# Fitting a helical minibinder to a peptidoglycan endopeptidase

A tryptophan on a target helix was the landmark of this site, with nearby loops supplying histidines, a tyrosine, a glycine and several basic side chains. The target was a peptidoglycan endopeptidase from Pseudomonadota, and its partner was an 87-residue minibinder. Every structure and binding verdict here was computed rather than measured.

Target sequence: MIKKLLPFCLLISVFNTYAECNYQASVTSDFAWRDSLSEYKSPNYRDSWGPKPASYPAPQIPADCDPVKWQQQRIVAVAEKYIGLPYKHHHIPEFDNGSGAGLDCSNFTSWVYNYGLGIKINSDISKQADTAGRILSPNEPLQPGDLLFIRTIDDSRISHVVIYIDPNHIIDDHGSGVKIREFKGWYKNHFAYARRIIN

Starting binder: MTSDELEAALERFLRELEDEDKDLFELASGFETYILDANEDDDNDDADNAAYDIFWFYDHYARNVDDPREDLIRFARSLLDRVRASR

Predicted structure:
Amino acid sequence: MIKKLLPFCLLISVFNTYAECNYQASVTSDFAWRDSLSEYKSPNYRDSWGPKPASYPAPQIPADCDPVKWQQQRIVAVAEKYIGLPYKHHHIPEFDNGSGAGLDCSNFTSWVYNYGLGIKINSDISKQADTAGRILSPNEPLQPGDLLFIRTIDDSRISHVVIYIDPNHIIDDHGSGVKIREFKGWYKNHFAYARRIIN
Amino acid sequence: MTSDELEAALERFLRELEDEDKDLFELASGFETYILDANEDDDNDDADNAAYDIFWFYDHYARNVDDPREDLIRFARSLLDRVRASR
């Protein structure tokens, strides 16, 4: 009787007491290395195209971290890396006087998932809204990294996408550039459905 | 940002739209930036909604039509009229 209780109590203590995962530090630890990869152009370079490379390599998730939570925080951290990036429709500088920094709404989300997790999603807003990850049911709780699709007032079509952070915050690329915004008002009123990539 | 300040910002935006030398993207982007900065510490949802509506209308409708400046003026005027009516 006593021997069976001792091993079970010890396993519970070891399992619950000393998690060493530093999510905040580990989710950004490889950014300098990813930025150095010459075949992966940054949206900040003058001649850059949005998510143009086939795919970044998947990151190494620390063994001490919960992989779902780590990926969620990783996506948010990658999105935050680009705060201040201007909005640029299509990010195809073919018809610009020169290349400039920037991404549009669905190019931004596509870039974040490619850079962050090595997951390629379609950068076209209509295709991303139809195909990225799995669609959530209307009652399914949102989680960090979910893509929230926005419907136009005068049109039934999806015209915008944002990344969910928490119940009060989103991050997207809109007219004022990449910013963390409150999930209320315009965004809540026009929210149509969400898609989840992180499993 | 107060409703009076939002009304004044929309009036300025409409005046800027009359200058054919000014780029419509820069005007719409600049309007959004201005409103969000001025409303950062406030809770005026009408101001934020106007900011997002203006840029969204430009990016998804106005720039794809024969007279994008005229359409954007008409849309901005409709927002201003709603702000005035809600006072």

Each round edited the best design so far, the incumbent. Among the residues discussed, Tyr87 and everything numbered higher belonged to the target, and all lower numbers to the binder. The binder initially presented helix 2 to the target's His174–Arg181 stretch, while helix 3 ran from Trp186 across to Tyr87 and His89.

## The basic patch and the Gly175 loop

Round 1 changed leucine 36 to valine, and the result was a predicted gain in binding over the starting design. On helix 2, leucine had only grazed the target's Ser176, Lys179 and Arg181, whereas valine rested against Lys179. The shorter side chain may have fitted more comfortably beside the lysine's hydrocarbon stem. This variant became the incumbent.

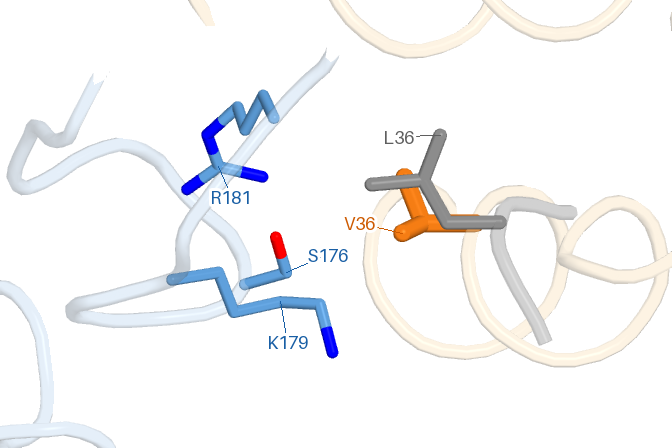
Leucine 36 to valine beside Ser176, Lys179 and Arg181, with the old side chain gray, the new one orange and target residues blue. Here and below, any dashes link polar atoms that lie close in one sampled model; some don't hold up in repeat predictions, and the text doesn't count them.

Once round 2 changed asparagine 49 to aspartate and phenylalanine 55 to tryptophan, the modelled interaction weakened. Both helix 3 positions kept their partners: residue 49 still hydrogen-bonded to the Trp186 backbone, and residue 55 still lay against Tyr87, His174 and Gly175. The contacts did not explain the loss, and the pair was dropped.

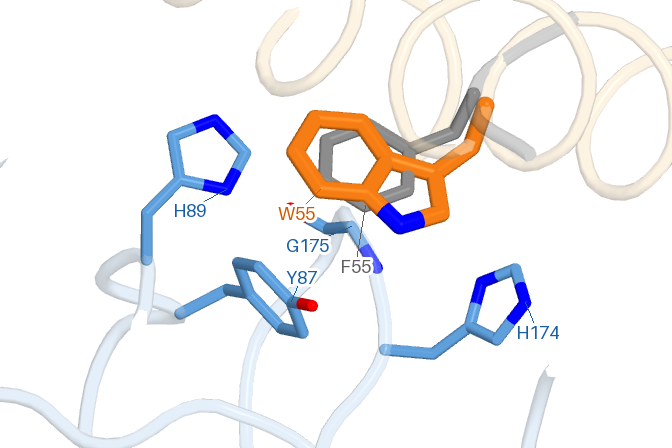
Phenylalanine 55 to tryptophan, with target Tyr87, His89, His174 and Gly175.

Round 3 combined glutamate 32 to aspartate, aspartate 53 to leucine, phenylalanine 55 to arginine and phenylalanine 75 to tyrosine; the computed verdict was strongly destabilizing for binding. The variant could not be placed reliably and was discarded.

In the incumbent, Glu32 on helix 2 had hydrogen-bonded along the His174–Ser176 loop and paired with Arg181, while Asp53 had hydrogen-bonded to Trp186. Phe75, on helix 4, had no stable partner. Shortening one acid, removing another and putting a charge in place of the Phe55 ring could each have hurt.

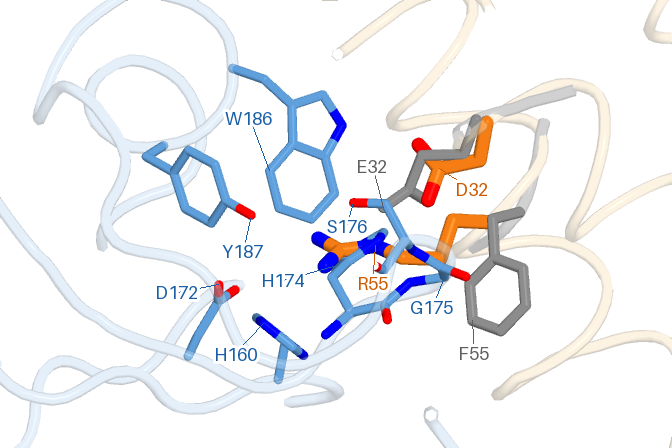
Glutamate 32 to aspartate and phenylalanine 55 to arginine, laid onto the earlier design's pose near target His174, Gly175 and Ser176.

## The target's histidines and aromatic rings

According to the model, round 4's edit, aspartate 59 to threonine, probably impaired recognition of the target. The helix 3 aspartate had hydrogen-bonded to Tyr87 and His89, but threonine hardly reached either. A carboxylate can accept hydrogen bonds from both rings, which a short, branched alcohol apparently could not manage from here. Asp59 stayed.

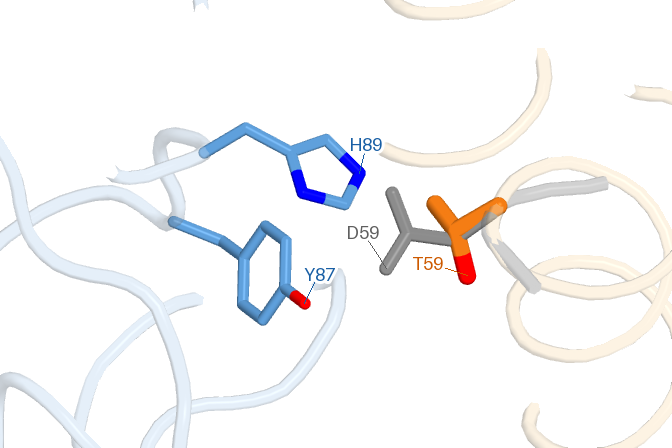
Aspartate 59 to threonine, with target Tyr87 and His89.

With tyrosine 52 to phenylalanine installed in round 5, the design was predicted to be a roughly equivalent binder. Either ring nestled among His174, Arg181, Trp186 and Tyr187, suggesting that this helix 3 position gained little from the hydroxyl. The incumbent was retained.

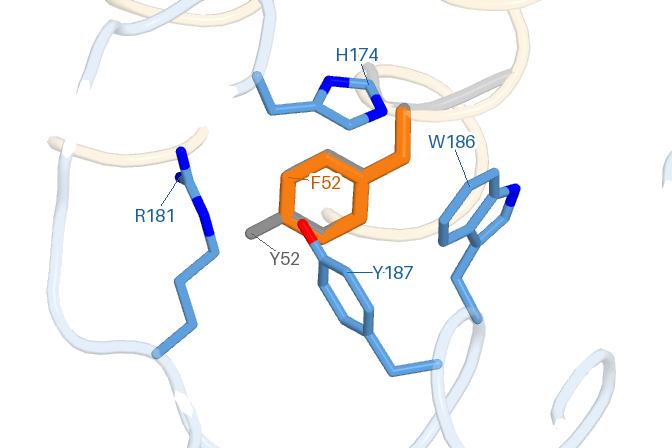
Tyrosine 52 to phenylalanine among target His174, Arg181, Trp186 and Tyr187.

Round 6 examined glutamate 32 to threonine, and the result was a large predicted loss against the incumbent. Threonine still touched His174 but gave up the hydrogen bonds to the loop and the Arg181 salt bridge. Elsewhere, Val36 left Lys179, Tyr52 left Arg181 and Asn49 lost its bond to the Trp186 backbone. New contacts from Ser29, Thr33 and Trp56 apparently could not compensate in this background, so Glu32 stayed.

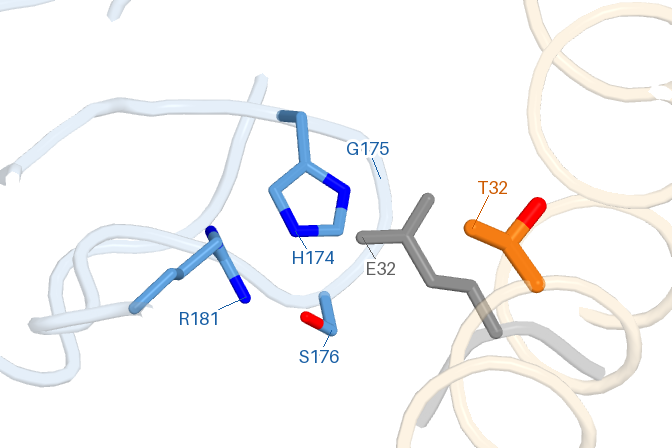
Glutamate 32 to threonine, with target His174, Gly175, Ser176 and Arg181.

Once round 7 changed glutamate 32 to aspartate, aspartate 45 to leucine, tyrosine 52 to phenylalanine and aspartate 53 to tyrosine, the predicted interaction was severely undermined. No dependable binding arrangement emerged, and nothing was kept. Since Phe52 alone had been tolerated, suspicion fell on the edited acids, which had held the Gly175 loop, Lys184 and Trp186, respectively. Their effects could not be separated.

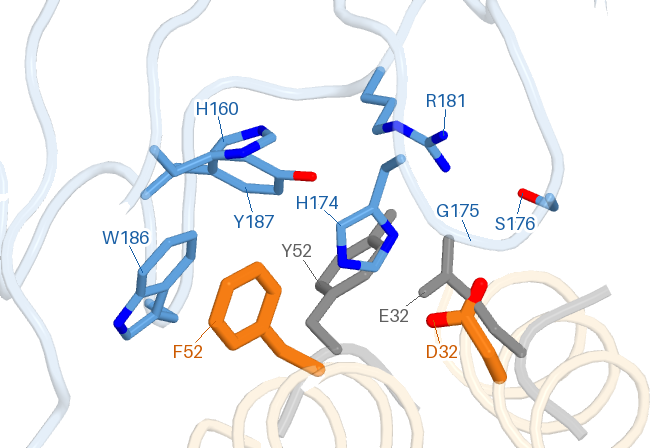
Glutamate 32 to aspartate and tyrosine 52 to phenylalanine, with target residues including His174, Arg181 and Trp186.

Round 8 brought glutamate 32 to valine, tyrosine 52 to leucine, tryptophan 56 to phenylalanine and aspartate 59 to glutamate; the computed verdict was stabilizing for binding. All four edits entered the incumbent.

Val32 traded the polar network for simple contact with Gly175, while Ser29 and Thr33 settled against Gly175 and Ser176, respectively. Leu52 kept His174, Trp186 and Tyr187 but released Arg181. On helix 3, Phe56 retained Thr152 and Trp186, exchanging Ile153 and a Ser159 hydrogen bond for His160 and His174. Glu59 preserved the bonds to Tyr87 and His89, although Ser29 and Asn49 lost theirs to the target backbone.

Smaller nonpolar residues may have seated the helices better together, but no single edit could be credited. The round did show that Glu32 was replaceable, despite the earlier result with threonine.

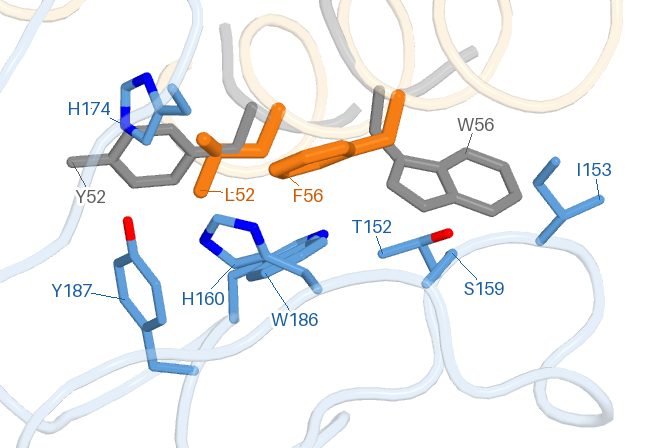
Tryptophan 56 to phenylalanine and tyrosine 52 to leucine, with target residues including Thr152, His160, His174 and Trp186.

Per the model, round 9's phenylalanine 25 to lysine and leucine 52 to glutamine probably impaired recognition severely. The binder found no convincing placement, and the incumbent stood. Phe25 on helix 2 had leaned on Tyr87, and Leu52 had sat among His174, Trp186 and Tyr187. Polar replacements plausibly suited these ring surfaces poorly, since they cost more to pull out of water.

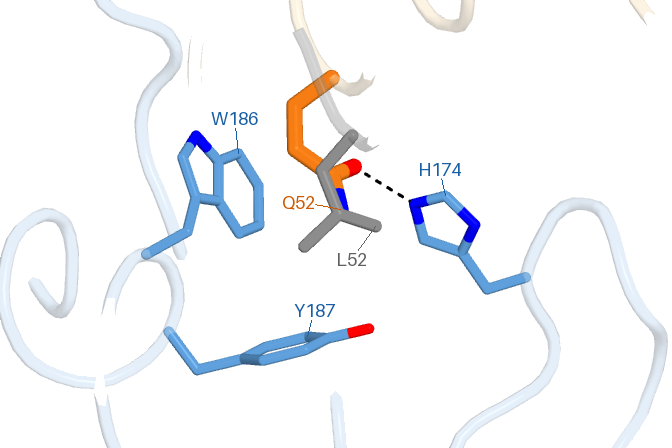
Leucine 52 to glutamine, with target His174, Trp186 and Tyr187.

With serine 29 to glycine and leucine 52 to phenylalanine installed, round 10 gave a far inferior predicted binder, which was set aside. The binder shifted on the target. Residue 29 lost Gly175, residue 52 lost Tyr187, and Asp53 and Phe56 both left Trp186, with Asp53 ending up near the like-charged Asp154. Glycine may have loosened helix 2, or a ring at 52, acceptable earlier, may no longer have suited the repacked interface.

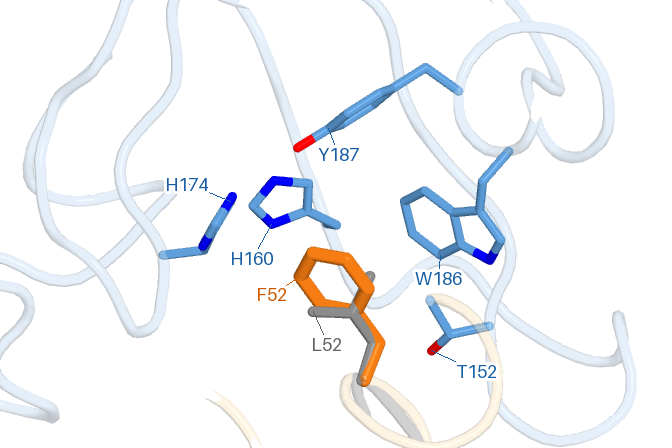
Leucine 52 to phenylalanine, with the old binder laid onto the new pose near target His174, Trp186 and Tyr187.

## Helix 4 and the surfaces around Gly175

Round 11 examined arginine 82 to glycine, and the result was approximate parity with the incumbent in predicted binding. Neither residue made lasting contact with the target from helix 4, which probably explained the indifference. The edit was not kept.

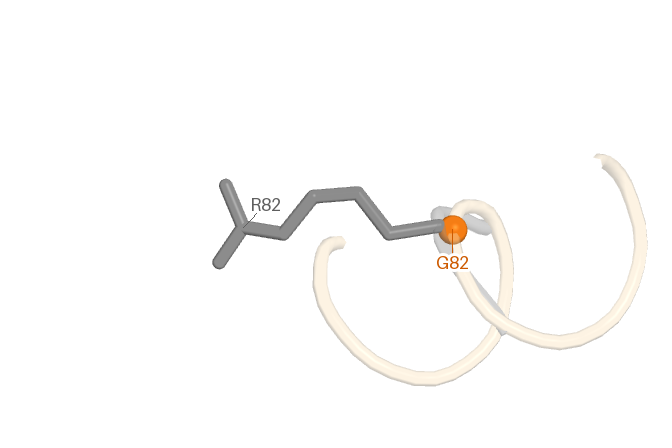
Arginine 82 to glycine, with no target residue close enough to be drawn.

Once round 12 changed valine 36 to glutamate and phenylalanine 55 to tryptophan, the modelled interaction strengthened, and both edits were carried forward. Valine had by then been only skimming the target. Glutamate hydrogen-bonded to Ser176 and formed salt bridges with Lys179 and Arg181, putting a negative charge against the basic patch.

Trp55 kept the same partners as phenylalanine, while Phe25 lost Tyr87 and Phe56 lost His174. The new charge pairing was the likelier source of the gain, especially as Trp55 had been part of round 2's losing pair, but neither edit was tested alone.

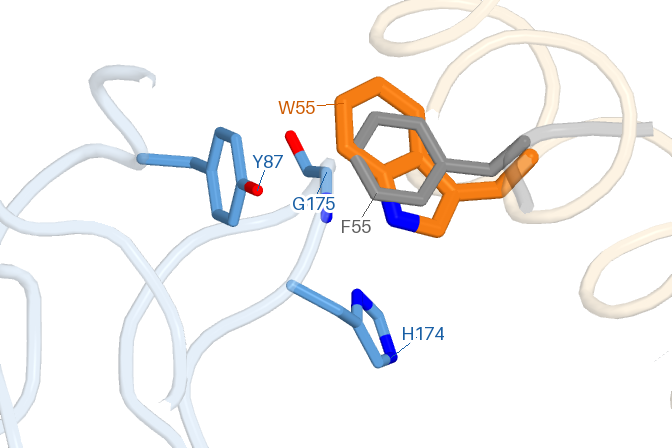
Phenylalanine 55 to tryptophan beside target Tyr87, His174 and Gly175.

Round 13 combined serine 29 to threonine, threonine 33 to serine, asparagine 49 to methionine and tryptophan 55 to tyrosine; the computed verdict was strongly destabilizing for binding. Thr29 and Met49 kept their predecessors' partners, but Ser33 only brushed Ser176. Tyr55 gained a hydrogen bond to the Gly175 backbone while losing Tyr87. Elsewhere, Asp45 paired with Lys184, but Asp37 lost its Lys179 salt bridge and Asp42 approached the like-charged Glu182. Thinner packing and poorer charge matching may both have contributed, and the set was rejected.

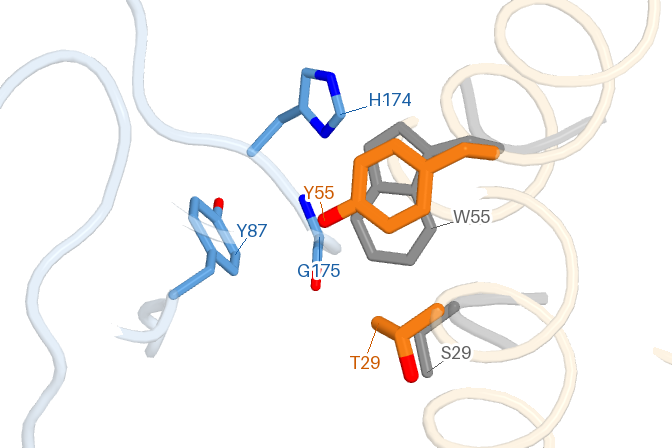
Tryptophan 55 to tyrosine and serine 29 to threonine, with target Tyr87, His174 and Gly175.

## The Tyr87 side of the site

The model indicated that round 14's tryptophan 55 to methionine probably impaired recognition by a wide margin. Methionine touched only Gly175, leaving Tyr87 and His174, and Thr33 came away from Ser176. Although Phe25 regained Tyr87 and Phe56 regained His174, a flexible chain apparently could not replace a broad, flat ring. Trp55 stayed.

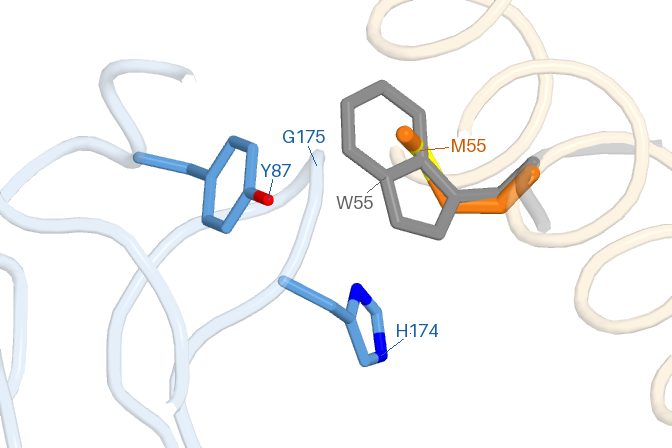
Tryptophan 55 to methionine, with target Tyr87, His174 and Gly175.

With glutamate 59 to isoleucine and histidine 60 to asparagine installed in round 15, the design was predicted to bind about as well as the incumbent. Ile59 lay against Tyr87 without the acid's hydrogen bonds. Next to it on helix 3, Asn60 replaced histidine's bond to the Ser159 backbone with bonds to Thr152 and Ser159, and Phe25 returned to Tyr87. These gains may have offset the missing acid, whose removal had been costly in round 4. The incumbent was retained.

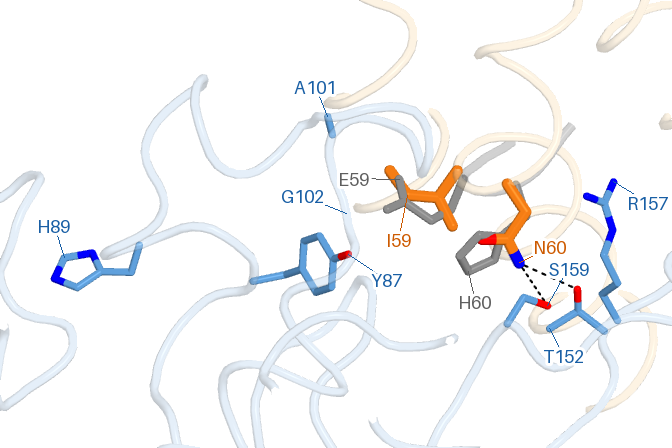
Histidine 60 to asparagine and glutamate 59 to isoleucine, with target residues including Tyr87, His89, Thr152 and Ser159.

## The whole interface

The overall best design came from round 12. It had a confidently modelled interface and was predicted to bind far better than the start, from which it differed by Val32, Glu36, Leu52, Trp55, Phe56 and Glu59.

Final binder: MTSDELEAALERFLRELEDEDKDLFELASGFVTYIEDANEDDDNDDADNAALDIWFFYEHYARNVDDPREDLIRFARSLLDRVRASR

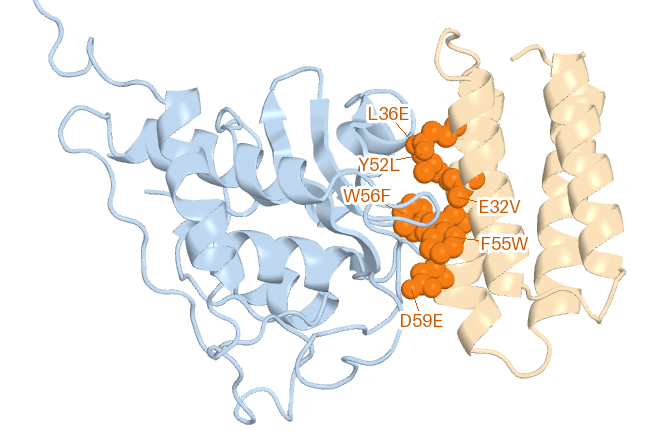
The final complex, with the target pale blue, the binder pale orange and side chains that differ from the start as orange spheres.

The predictions favored a nonpolar center on the binder: a broad aromatic at 55 spanning the target's Tyr87, His174 and Gly175, with Leu52 and Phe56 against Trp186 and Val32 against Gly175. The last three were supported only as a package with Glu59.

Around that center, they favored complementary polar groups. Acids at 36 and 37 faced the Lys179 and Arg181 patch, Asp53 hydrogen-bonded to Trp186, and an acid at 59 engaged Tyr87 and His89, although Ile59 with Asn60 served about as well.

The edits to avoid on their own were methionine at 55 and threonine in place of the acid at 32 or 59. Combinations that put polar residues at 25 and 52, or glycine at 29 with phenylalanine at 52, also fared badly. Overall, the predictions favored well-fitted nonpolar side chains over the target's rings, bordered by acids that could reach its basic and hydrogen-bonding groups.